# Designing a nanobody against CheA

The target is the chemotaxis histidine kinase CheA from Rhodobacterales, possibly a single domain of it.

Target sequence: MIEHQKDLSYDDRIAQVRKRFIHTLKDRLDDVLNVVQGEPESSGGETHVRKVHRLLHDMSGNAAMLELDTIEQIVRKGVDIAEHVDTTGADLTQTQITALEAIIQDAHAAAAQLREHYSTL

Starting nanobody, numbered sequentially along the chain: QVQLVESGGGLVQAEGSLRLSCLVSGDTSNILIMGWYRQAPGKQREFVARIYLSGSIDYADSVRGRFTISKDNSKKTLYLQMGSLQPEDTAVYYCRLDSILSYWGQGTQVTVSS

Backbone model:
Amino acid sequence: MIEHQKDLSYDDRIAQVRKRFIHTLKDRLDDVLNVVQGEPESSGGETHVRKVHRLLHDMSGNAAMLELDTIEQIVRKGVDIAEHVDTTGADLTQTQITALEAIIQDAHAAAAQLREHYSTL
Amino acid sequence: QVQLVESGGGLVQAEGSLRLSCLVSGDTSNILIMGWYRQAPGKQREFVARIYLSGSIDYADSVRGRFTISKDNSKKTLYLQMGSLQPEDTAVYYCRLDSILSYWGQGTQVTVSS
Repeated sequence: MIEHQKDLSYDDRIAQVRKRFIHTLKDRLDDVLNVVQGEPESSGGETHVRKVHRLLHDMSGNAAMLELDTIEQIVRKGVDIAEHVDTTGADLTQTQITALEAIIQDAHAAAAQLREHYSTL
Repeated sequence: QVQLVESGGGLVQAEGSLRLSCLVSGDTSNILIMGWYRQAPGKQREFVARIYLSGSIDYADSVRGRFTISKDNSKKTLYLQMGSLQPEDTAVYYCRLDSILSYWGQGTQVTVSS
């Protein structure tokens, strides 16, 4: 028996993109945390700080596009810290690392609420 | 459901101080961000200060060093201590809380006279 696959409307496609983003948030935040807490040296061409900035900026941009205001606000704070440090060419200080860890903790709490909210919709 | 009641606004002379309070009632278990915004006549509402669940704090550049946001979890109250007040701080001040949804108070008027 061949099941007829339902065609997705434009609104249904946006909702699926939002759900997929929400389901990836925990892994994205874990990845950023690992970079924040890891060694400042990198074997690639991207600096430690630039990688933190890029990961946070991408997350913030997706959250904004999908109108997820609360997590965007939280992640934007981290973007501002990483961008400032990246533009100066400095490394993250311990104070900045601690601040980013707190932001990532807040973002995890927001991500958990999003997963719960959108699992019931 | 969450309800917000601001208090502490009023008339104060330049260089004076004022403390705003925002009493939060209802289910607060999911609140991630608590903050203050203000709106001067004919202007757009602007960010003043916010505090995150972790305790991290942001201030608008225009108030940094003069205003202090804090919270008392046992009283479910958010505070804004305003010092070195100037006439340009005159506005209606709003308490805001963020979870999945955003909640606003009705605002409290602060008027700084020269």

All structures and effects on binding described here come from computational prediction, not from laboratory measurement.

## Design 1: L32S and D98E

L32S in CDR1 and D98E in CDR3 together rank far worse than the starting design. The binder's Leu32 rests against target Thr70, Ala109, Ala110 and Gln113, while its Asp98 sits near the similarly charged target Asp69. The variant has no reliable predicted pose. Serine probably offers too little nonpolar surface for that patch, and glutamate keeps the negative charge.

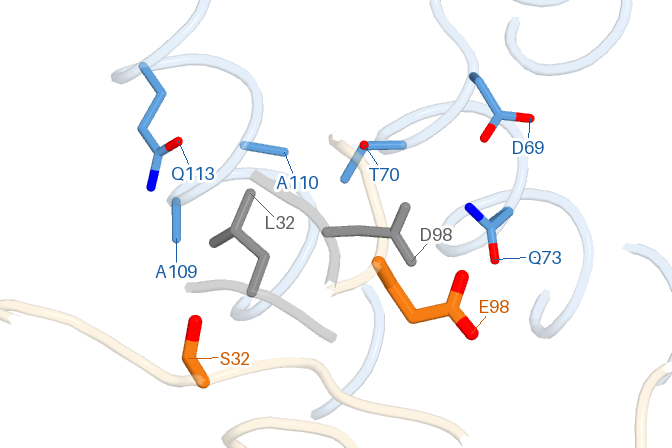
L32S and D98E laid onto the earlier pose near target Asp69, Thr70 and Gln113, with old side chains gray, new ones orange and target residues blue. Only one of the repeated predictions is pictured each time, with dashes for its possible hydrogen bonds; the discussion ignores those that don't recur across predictions.

## Design 2: L53Y and D58G

With L53Y and D58G, both in CDR2, predicted affinity falls sharply. Leu53 only grazes target Asp106 and Ala109, whereas Tyr53 leans on Ala109 and makes a backbone hydrogen bond to Asp106. Asp58 forms a salt bridge with target Lys77, but Gly58 makes no lasting contact. Losing that charge pair may outweigh the gains, or the tyrosine may itself be a burden.

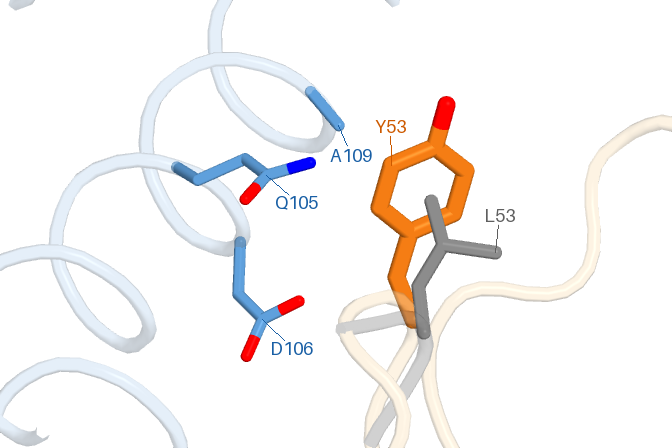
L53Y beside target Gln105, Asp106 and Ala109.

## Design 3: D98G and I100V

The CDR3 substitutions D98G and I100V are predicted to destabilize the complex. Gly98 removes the negative charge near target Asp69 and just brushes Thr70. Ile100 lies against target Gln113, Leu114 and His117, and the shorter valine no longer reaches Leu114. Elsewhere, the binder's Leu32 picks up target Ile74 and its Arg96 hydrogen-bonds to Gln73. These gains may not repay the lost nonpolar contact or glycine's added flexibility.

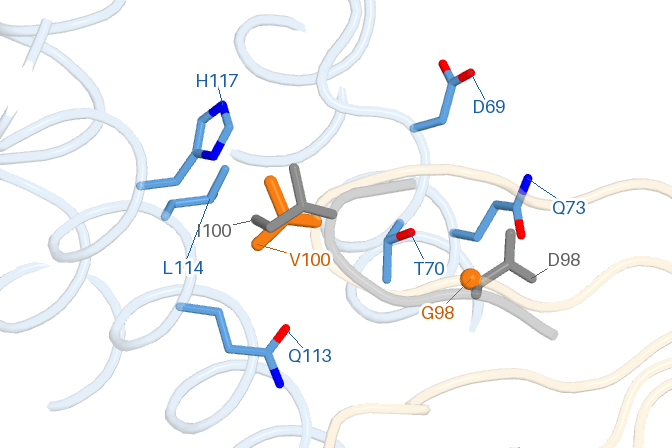
I100V and D98G with target Asp69, Thr70, Gln113, Leu114 and His117.

## Design 4: N30Y and S99H

Combining N30Y in CDR1 with S99H in CDR3 ranks far worse. In the starting design, Asn30 touches target Gln113 and makes a backbone hydrogen bond to it, and Ser99 makes one to target Thr70. No convincing pose emerges for the variant. Either new ring could crowd a loop that needs to approach the target closely.

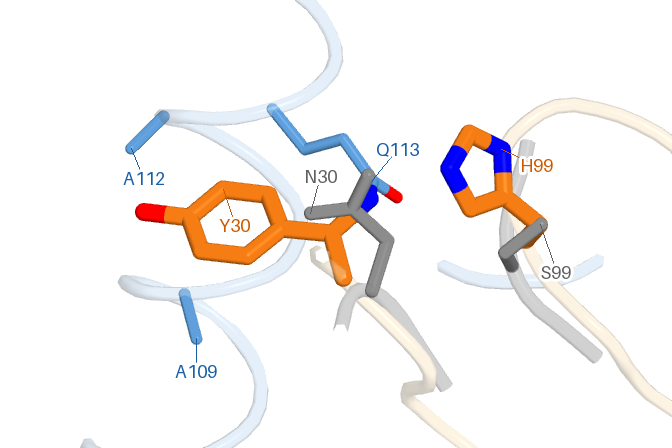
N30Y and S99H with target Ala109, Ala112 and Gln113.

## Design 5: I33H and R50S

Predicted affinity drops steeply with I33H in CDR1 and R50S in CDR2. Ile33 normally covers target Gln73 and Ile74, and Arg50 hydrogen-bonds to the same glutamine. The variant's placement is uncertain. Histidine is a more polar neighbor for Ile74, and serine is probably too short to reach Gln73, so both could contribute.

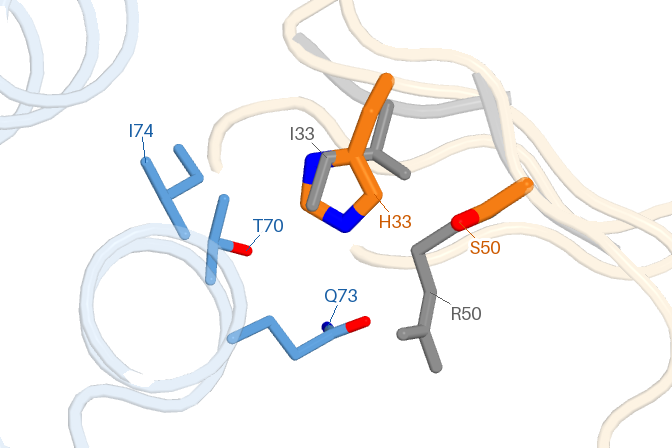
I33H and R50S laid onto the earlier pose beside target Thr70, Gln73 and Ile74.

## Design 6: R96Y and S99P

R96Y and S99P, both in CDR3, are predicted to destabilize the complex severely. Arg96 supplies a salt bridge to target Asp69, and Ser99 a backbone hydrogen bond to Thr70. The new design has no dependable pose. Tyrosine cannot replace the positive charge, while proline lacks a backbone NH and may reshape the loop.

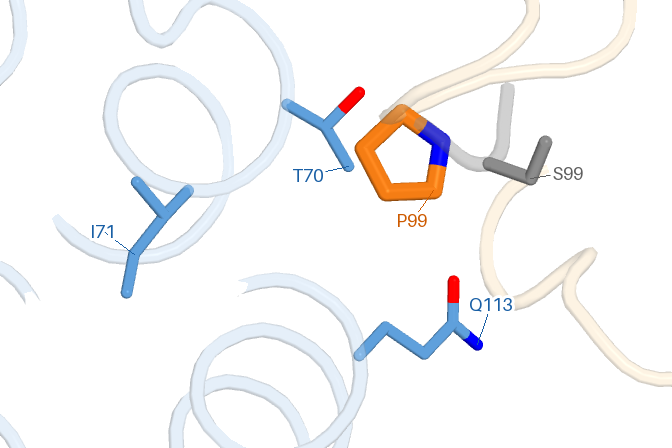
S99P laid onto the earlier pose near target Thr70, Ile71 and Gln113.

## Design 7: S54N and D58E

S54N and D58E in CDR2 leave predicted affinity about unchanged. Ser54 originally touches target Ala102 and hydrogen-bonds to Asp106 through both backbone and side chain, while Asp58 pairs with Lys77. The variant adopts a different pose, with Asn54 against target Met65 and Glu58 skimming His57. The tie therefore says little about whether these longer side chains suit the original site. The starting design stays in place.

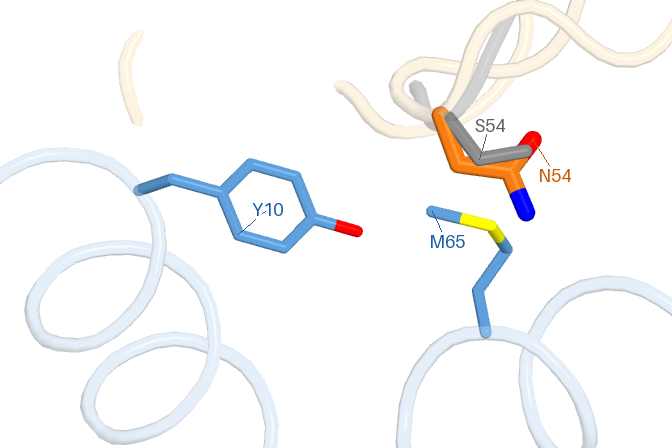
S54N near target Tyr10 and Met65, with the old binder laid onto the new pose.

## Design 8: S54E and I100L

The pairing of S54E in CDR2 and I100L in CDR3 ranks far worse. The pose changes here too. Position 54 leaves target Asp106, and its glutamate lies against Arg20, Phe21 and Arg28, with a backbone hydrogen bond to Arg28. Leu100 meets target Tyr10 instead of Gln113, Leu114 and His117. Repulsion between Glu54 and Asp106 could disfavor the original pose, though the leucine may also play a part.

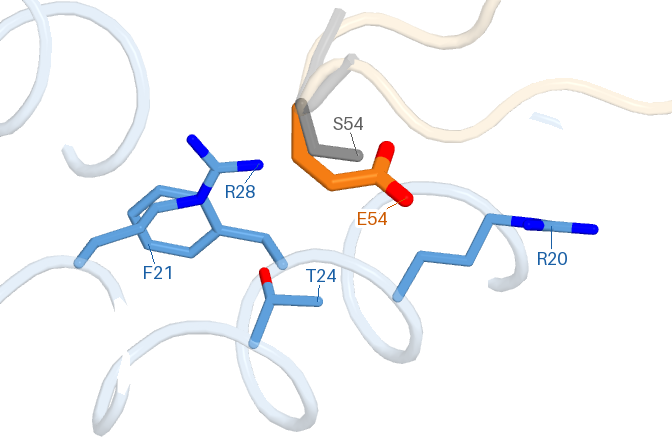
S54E near target Arg20, Phe21, Thr24 and Arg28, with the old binder laid onto the new pose.

## Design 9: D98H and S102R

After D98H and S102R in CDR3, predicted affinity falls a long way. The binder's Asp98 and Ser102 both lie near target Asp69, the serine making only faint contact. Removing an acid and adding a base looks attractive there, yet the variant finds no trustworthy pose. The old contacts do not explain this, although added bulk is one possibility.

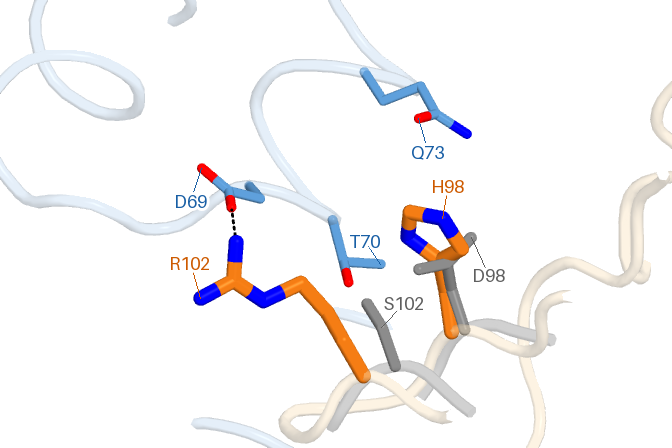
D98H and S102R with target Asp69, Thr70 and Gln73.

## Design 10: L32I and D98N

L32I in CDR1 with D98N in CDR3 ranks about level with the starting design. Ile32 preserves leucine's contacts with target Thr70, Ala109, Ala110 and Gln113, as suits a nonpolar side chain of the same size. Neutral Asn98 replaces the like-charge encounter with a hydrogen bond to target Asp69 and also touches Thr70. That sensible chemistry brings no net predicted gain, and neither substitution is kept.

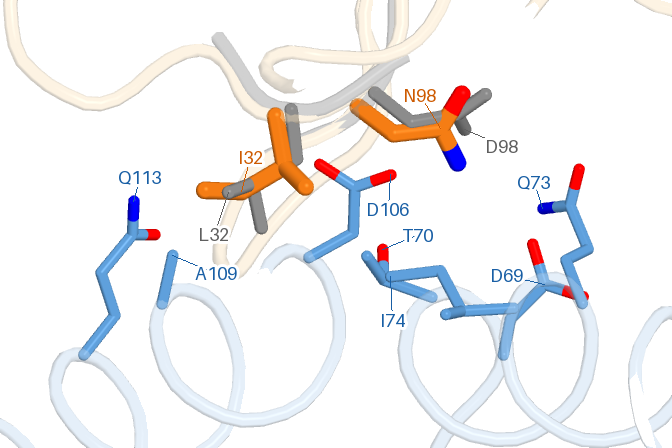
L32I and D98N among target Asp69, Thr70, Ala109 and Gln113.

## Design 11: N30R and S99A

N30R in CDR1 and S99A in CDR3 are predicted to stabilize the complex. Arg30 keeps asparagine's packing and backbone hydrogen bond with target Gln113, and its long, positive side chain adds a salt bridge to Glu116. Ala99 retains the hydrogen bond to target Thr70, which uses the backbone and needs no serine hydroxyl.

The new salt bridge is a plausible source of the gain, but alanine could help too. Both substitutions carry forward in the best design so far.

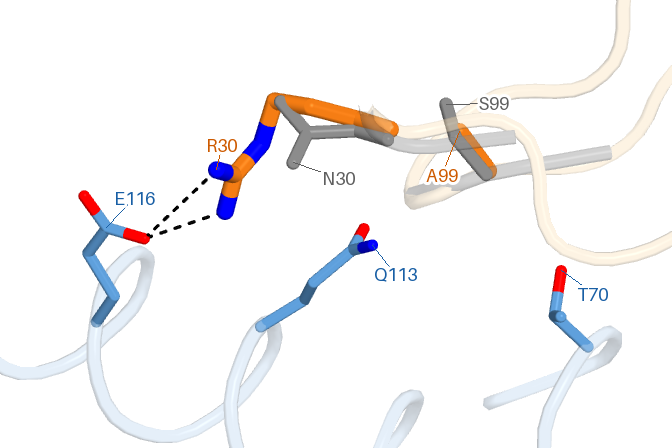
N30R and S99A with target Thr70, Gln113 and Glu116.

## Design 12: L32R and S54P

Adding L32R in CDR1 and S54P in CDR2 ranks far worse than Design 11. The prediction no longer settles on a clear pose. Arginine would bring a charge to the patch around target Ala109 and Ala110 that Leu32 covers. Proline has neither the hydroxyl nor the backbone NH available to Ser54 for hydrogen bonding with target Asp106. Either change could be disruptive.

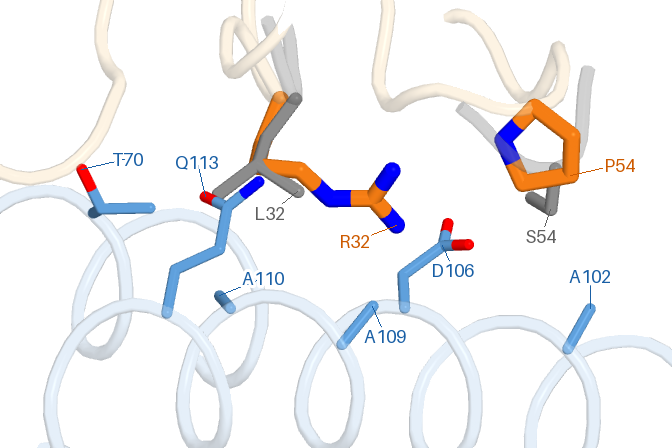
L32R and S54P with target Thr70, Asp106, Ala109 and Ala110.

## Design 13: L32P and S54T

Predicted affinity falls far below that of the best design so far with L32P and S54T. Pro32 still touches target Thr70, Ala110 and Gln113 but loses Ala109. Thr54 preserves serine's hydrogen bonding to target Asp106 and packs against Gln105 and Asp106.

The losses spread further. The binder's Arg30 stops packing against Gln113, Arg50 loses its hydrogen bond to Gln73, and Arg96 loses its salt bridge to Asp69. Proline's rigid backbone or threonine's extra methyl group may shift how the loops sit.

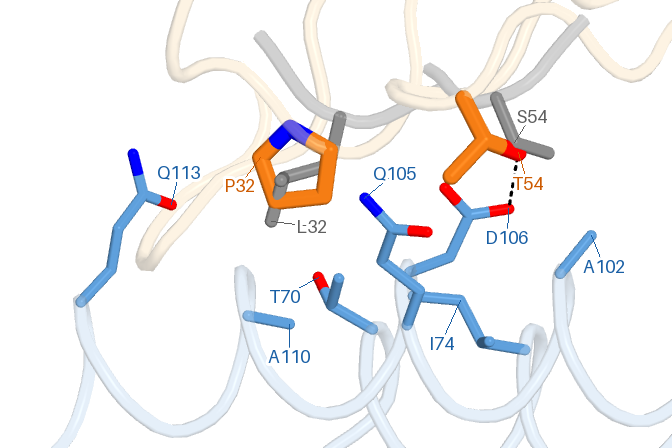
L32P and S54T with target Thr70, Gln105, Asp106, Ala110 and Gln113.

## Design 14: L32F and L53Y

L32F in CDR1 and L53Y in CDR2 are predicted to weaken the complex greatly. The original leucines both lie by target Ala109, with Leu32 well packed and Leu53 only glancing off it. With aromatic rings at both positions, no reliable pose is found, perhaps because they compete for space. Tyr53 also appears in the poorly ranked Design 2, though never on its own.

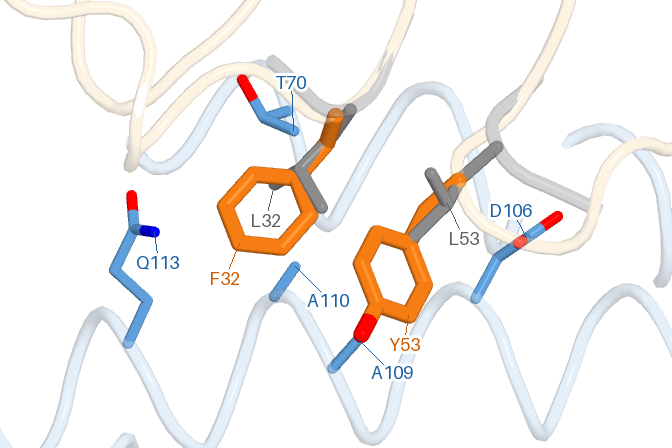
L32F and L53Y around target Thr70, Asp106, Ala109 and Ala110.

## Design 15: Y52F and S56T

With Y52F and S56T in CDR2, predicted affinity rises above that of Design 11. Tyr52 rests on target Ile74 and Lys77, and Phe52 keeps these while adding Gln73 and Ile103. Ser56 only grazes target Lys77 and Ala102, whereas Thr56 packs against Lys77 and Ile103.

Dropping a hydroxyl and adding a methyl group both make this part of the binder more nonpolar. That likely suits the target's isoleucines and the hydrocarbon stem of its lysine. The two contributions cannot be separated, and both join Arg30 and Ala99 in the best design so far.

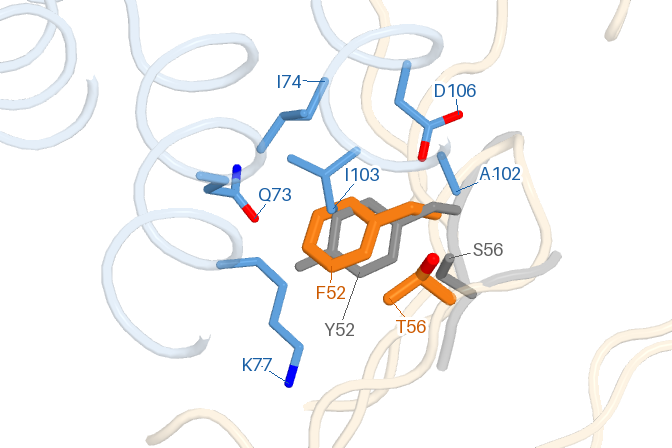
Y52F and S56T with target Gln73, Ile74, Lys77 and Ile103.

## Design 16: F52R and T56N

Changing the same positions by F52R and T56N ranks far worse than Design 15. Phe52 and Thr56 share the surface formed by target Lys77 and Ile103, and their replacements yield no credible pose. Arginine would put a positive charge near the lysine, and asparagine lacks threonine's methyl group. This fits the inference that the patch prefers nonpolar contact.

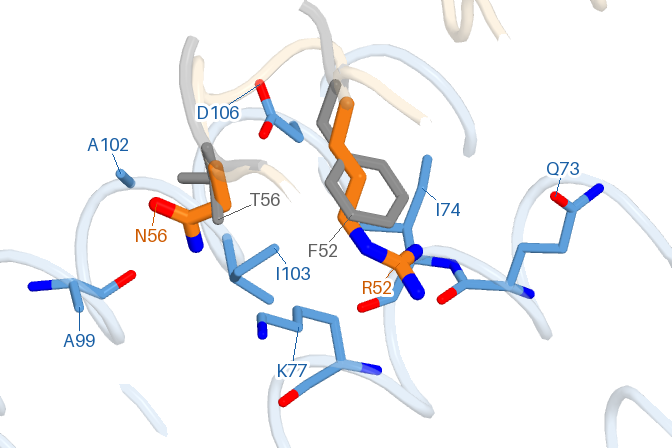
F52R and T56N laid onto the earlier pose near target Ile74, Lys77 and Ile103.

## Design 17: R30K and L32F

R30K and L32F, both in CDR1, are predicted to destabilize the complex relative to Design 15. Lys30 still touches and hydrogen-bonds to target Gln113, but arginine's backbone hydrogen bond and its salt bridge to Glu116 are gone. Phe32 meets the same target residues as leucine: Thr70, Ala109, Ala110 and Gln113. The ring can evidently be accommodated here, though perhaps at a cost. Lysine's shorter reach is another likely factor, since it keeps the charge but misses the glutamate.

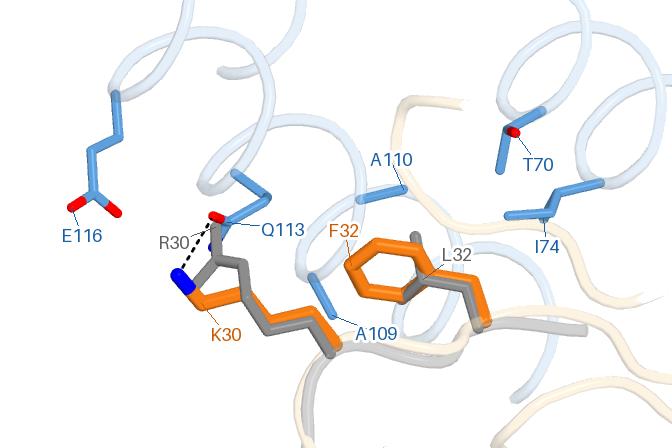
L32F and R30K with target Thr70, Ala109, Ala110, Gln113 and Glu116.

## The final design

Design 15 is the best overall. It carries N30R, Y52F, S56T and S99A, ranks far better than the start, and has a confidently predicted interface.

Final sequence: QVQLVESGGGLVQAEGSLRLSCLVSGDTSRILIMGWYRQAPGKQREFVARIFLSGTIDYADSVRGRFTISKDNSKKTLYLQMGSLQPEDTAVYYCRLDAILSYWGQGTQVTVSS

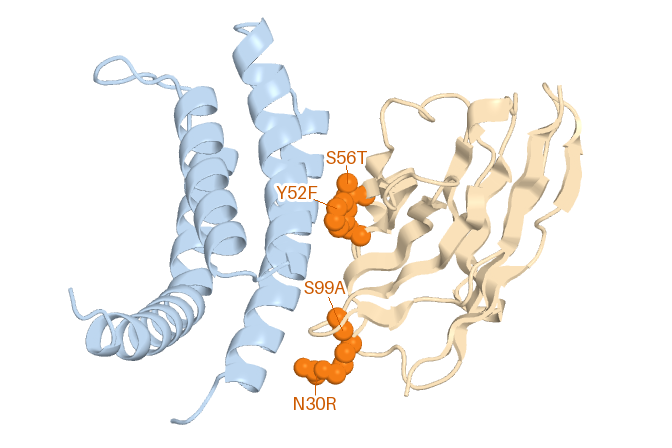
The whole final complex, with the target pale blue, the binder pale orange and side chains that differ from the start shown as orange spheres.

## What this target wants from a binder

The predictions favor nonpolar coverage of the target's helical face. That means leucine or isoleucine at binder position 32 over Ala109 and Ala110, Ile33 against Ile74, and Ile100 reaching Leu114 and His117. In CDR2, they favor Phe52 together with Thr56 over Lys77 and Ile103.

Around this packing, the favored design matches binder side chains to the target's polar groups: Arg30 to Glu116, Arg96 to Asp69, Asp58 to Lys77, Arg50 to Gln73 and Ser54 to Asp106. A small residue at position 99 preserves the backbone hydrogen bond to Thr70. Asp98 remains near target Asp69, and no design that removes this charge ranks better.

The predictions discourage polar or charged residues on the nonpolar patches, proline at positions 32, 54 and 99, added bulk at 53 and 99, and giving up salt bridges. Because every substitution comes with a partner, these preferences are inferences from pairs.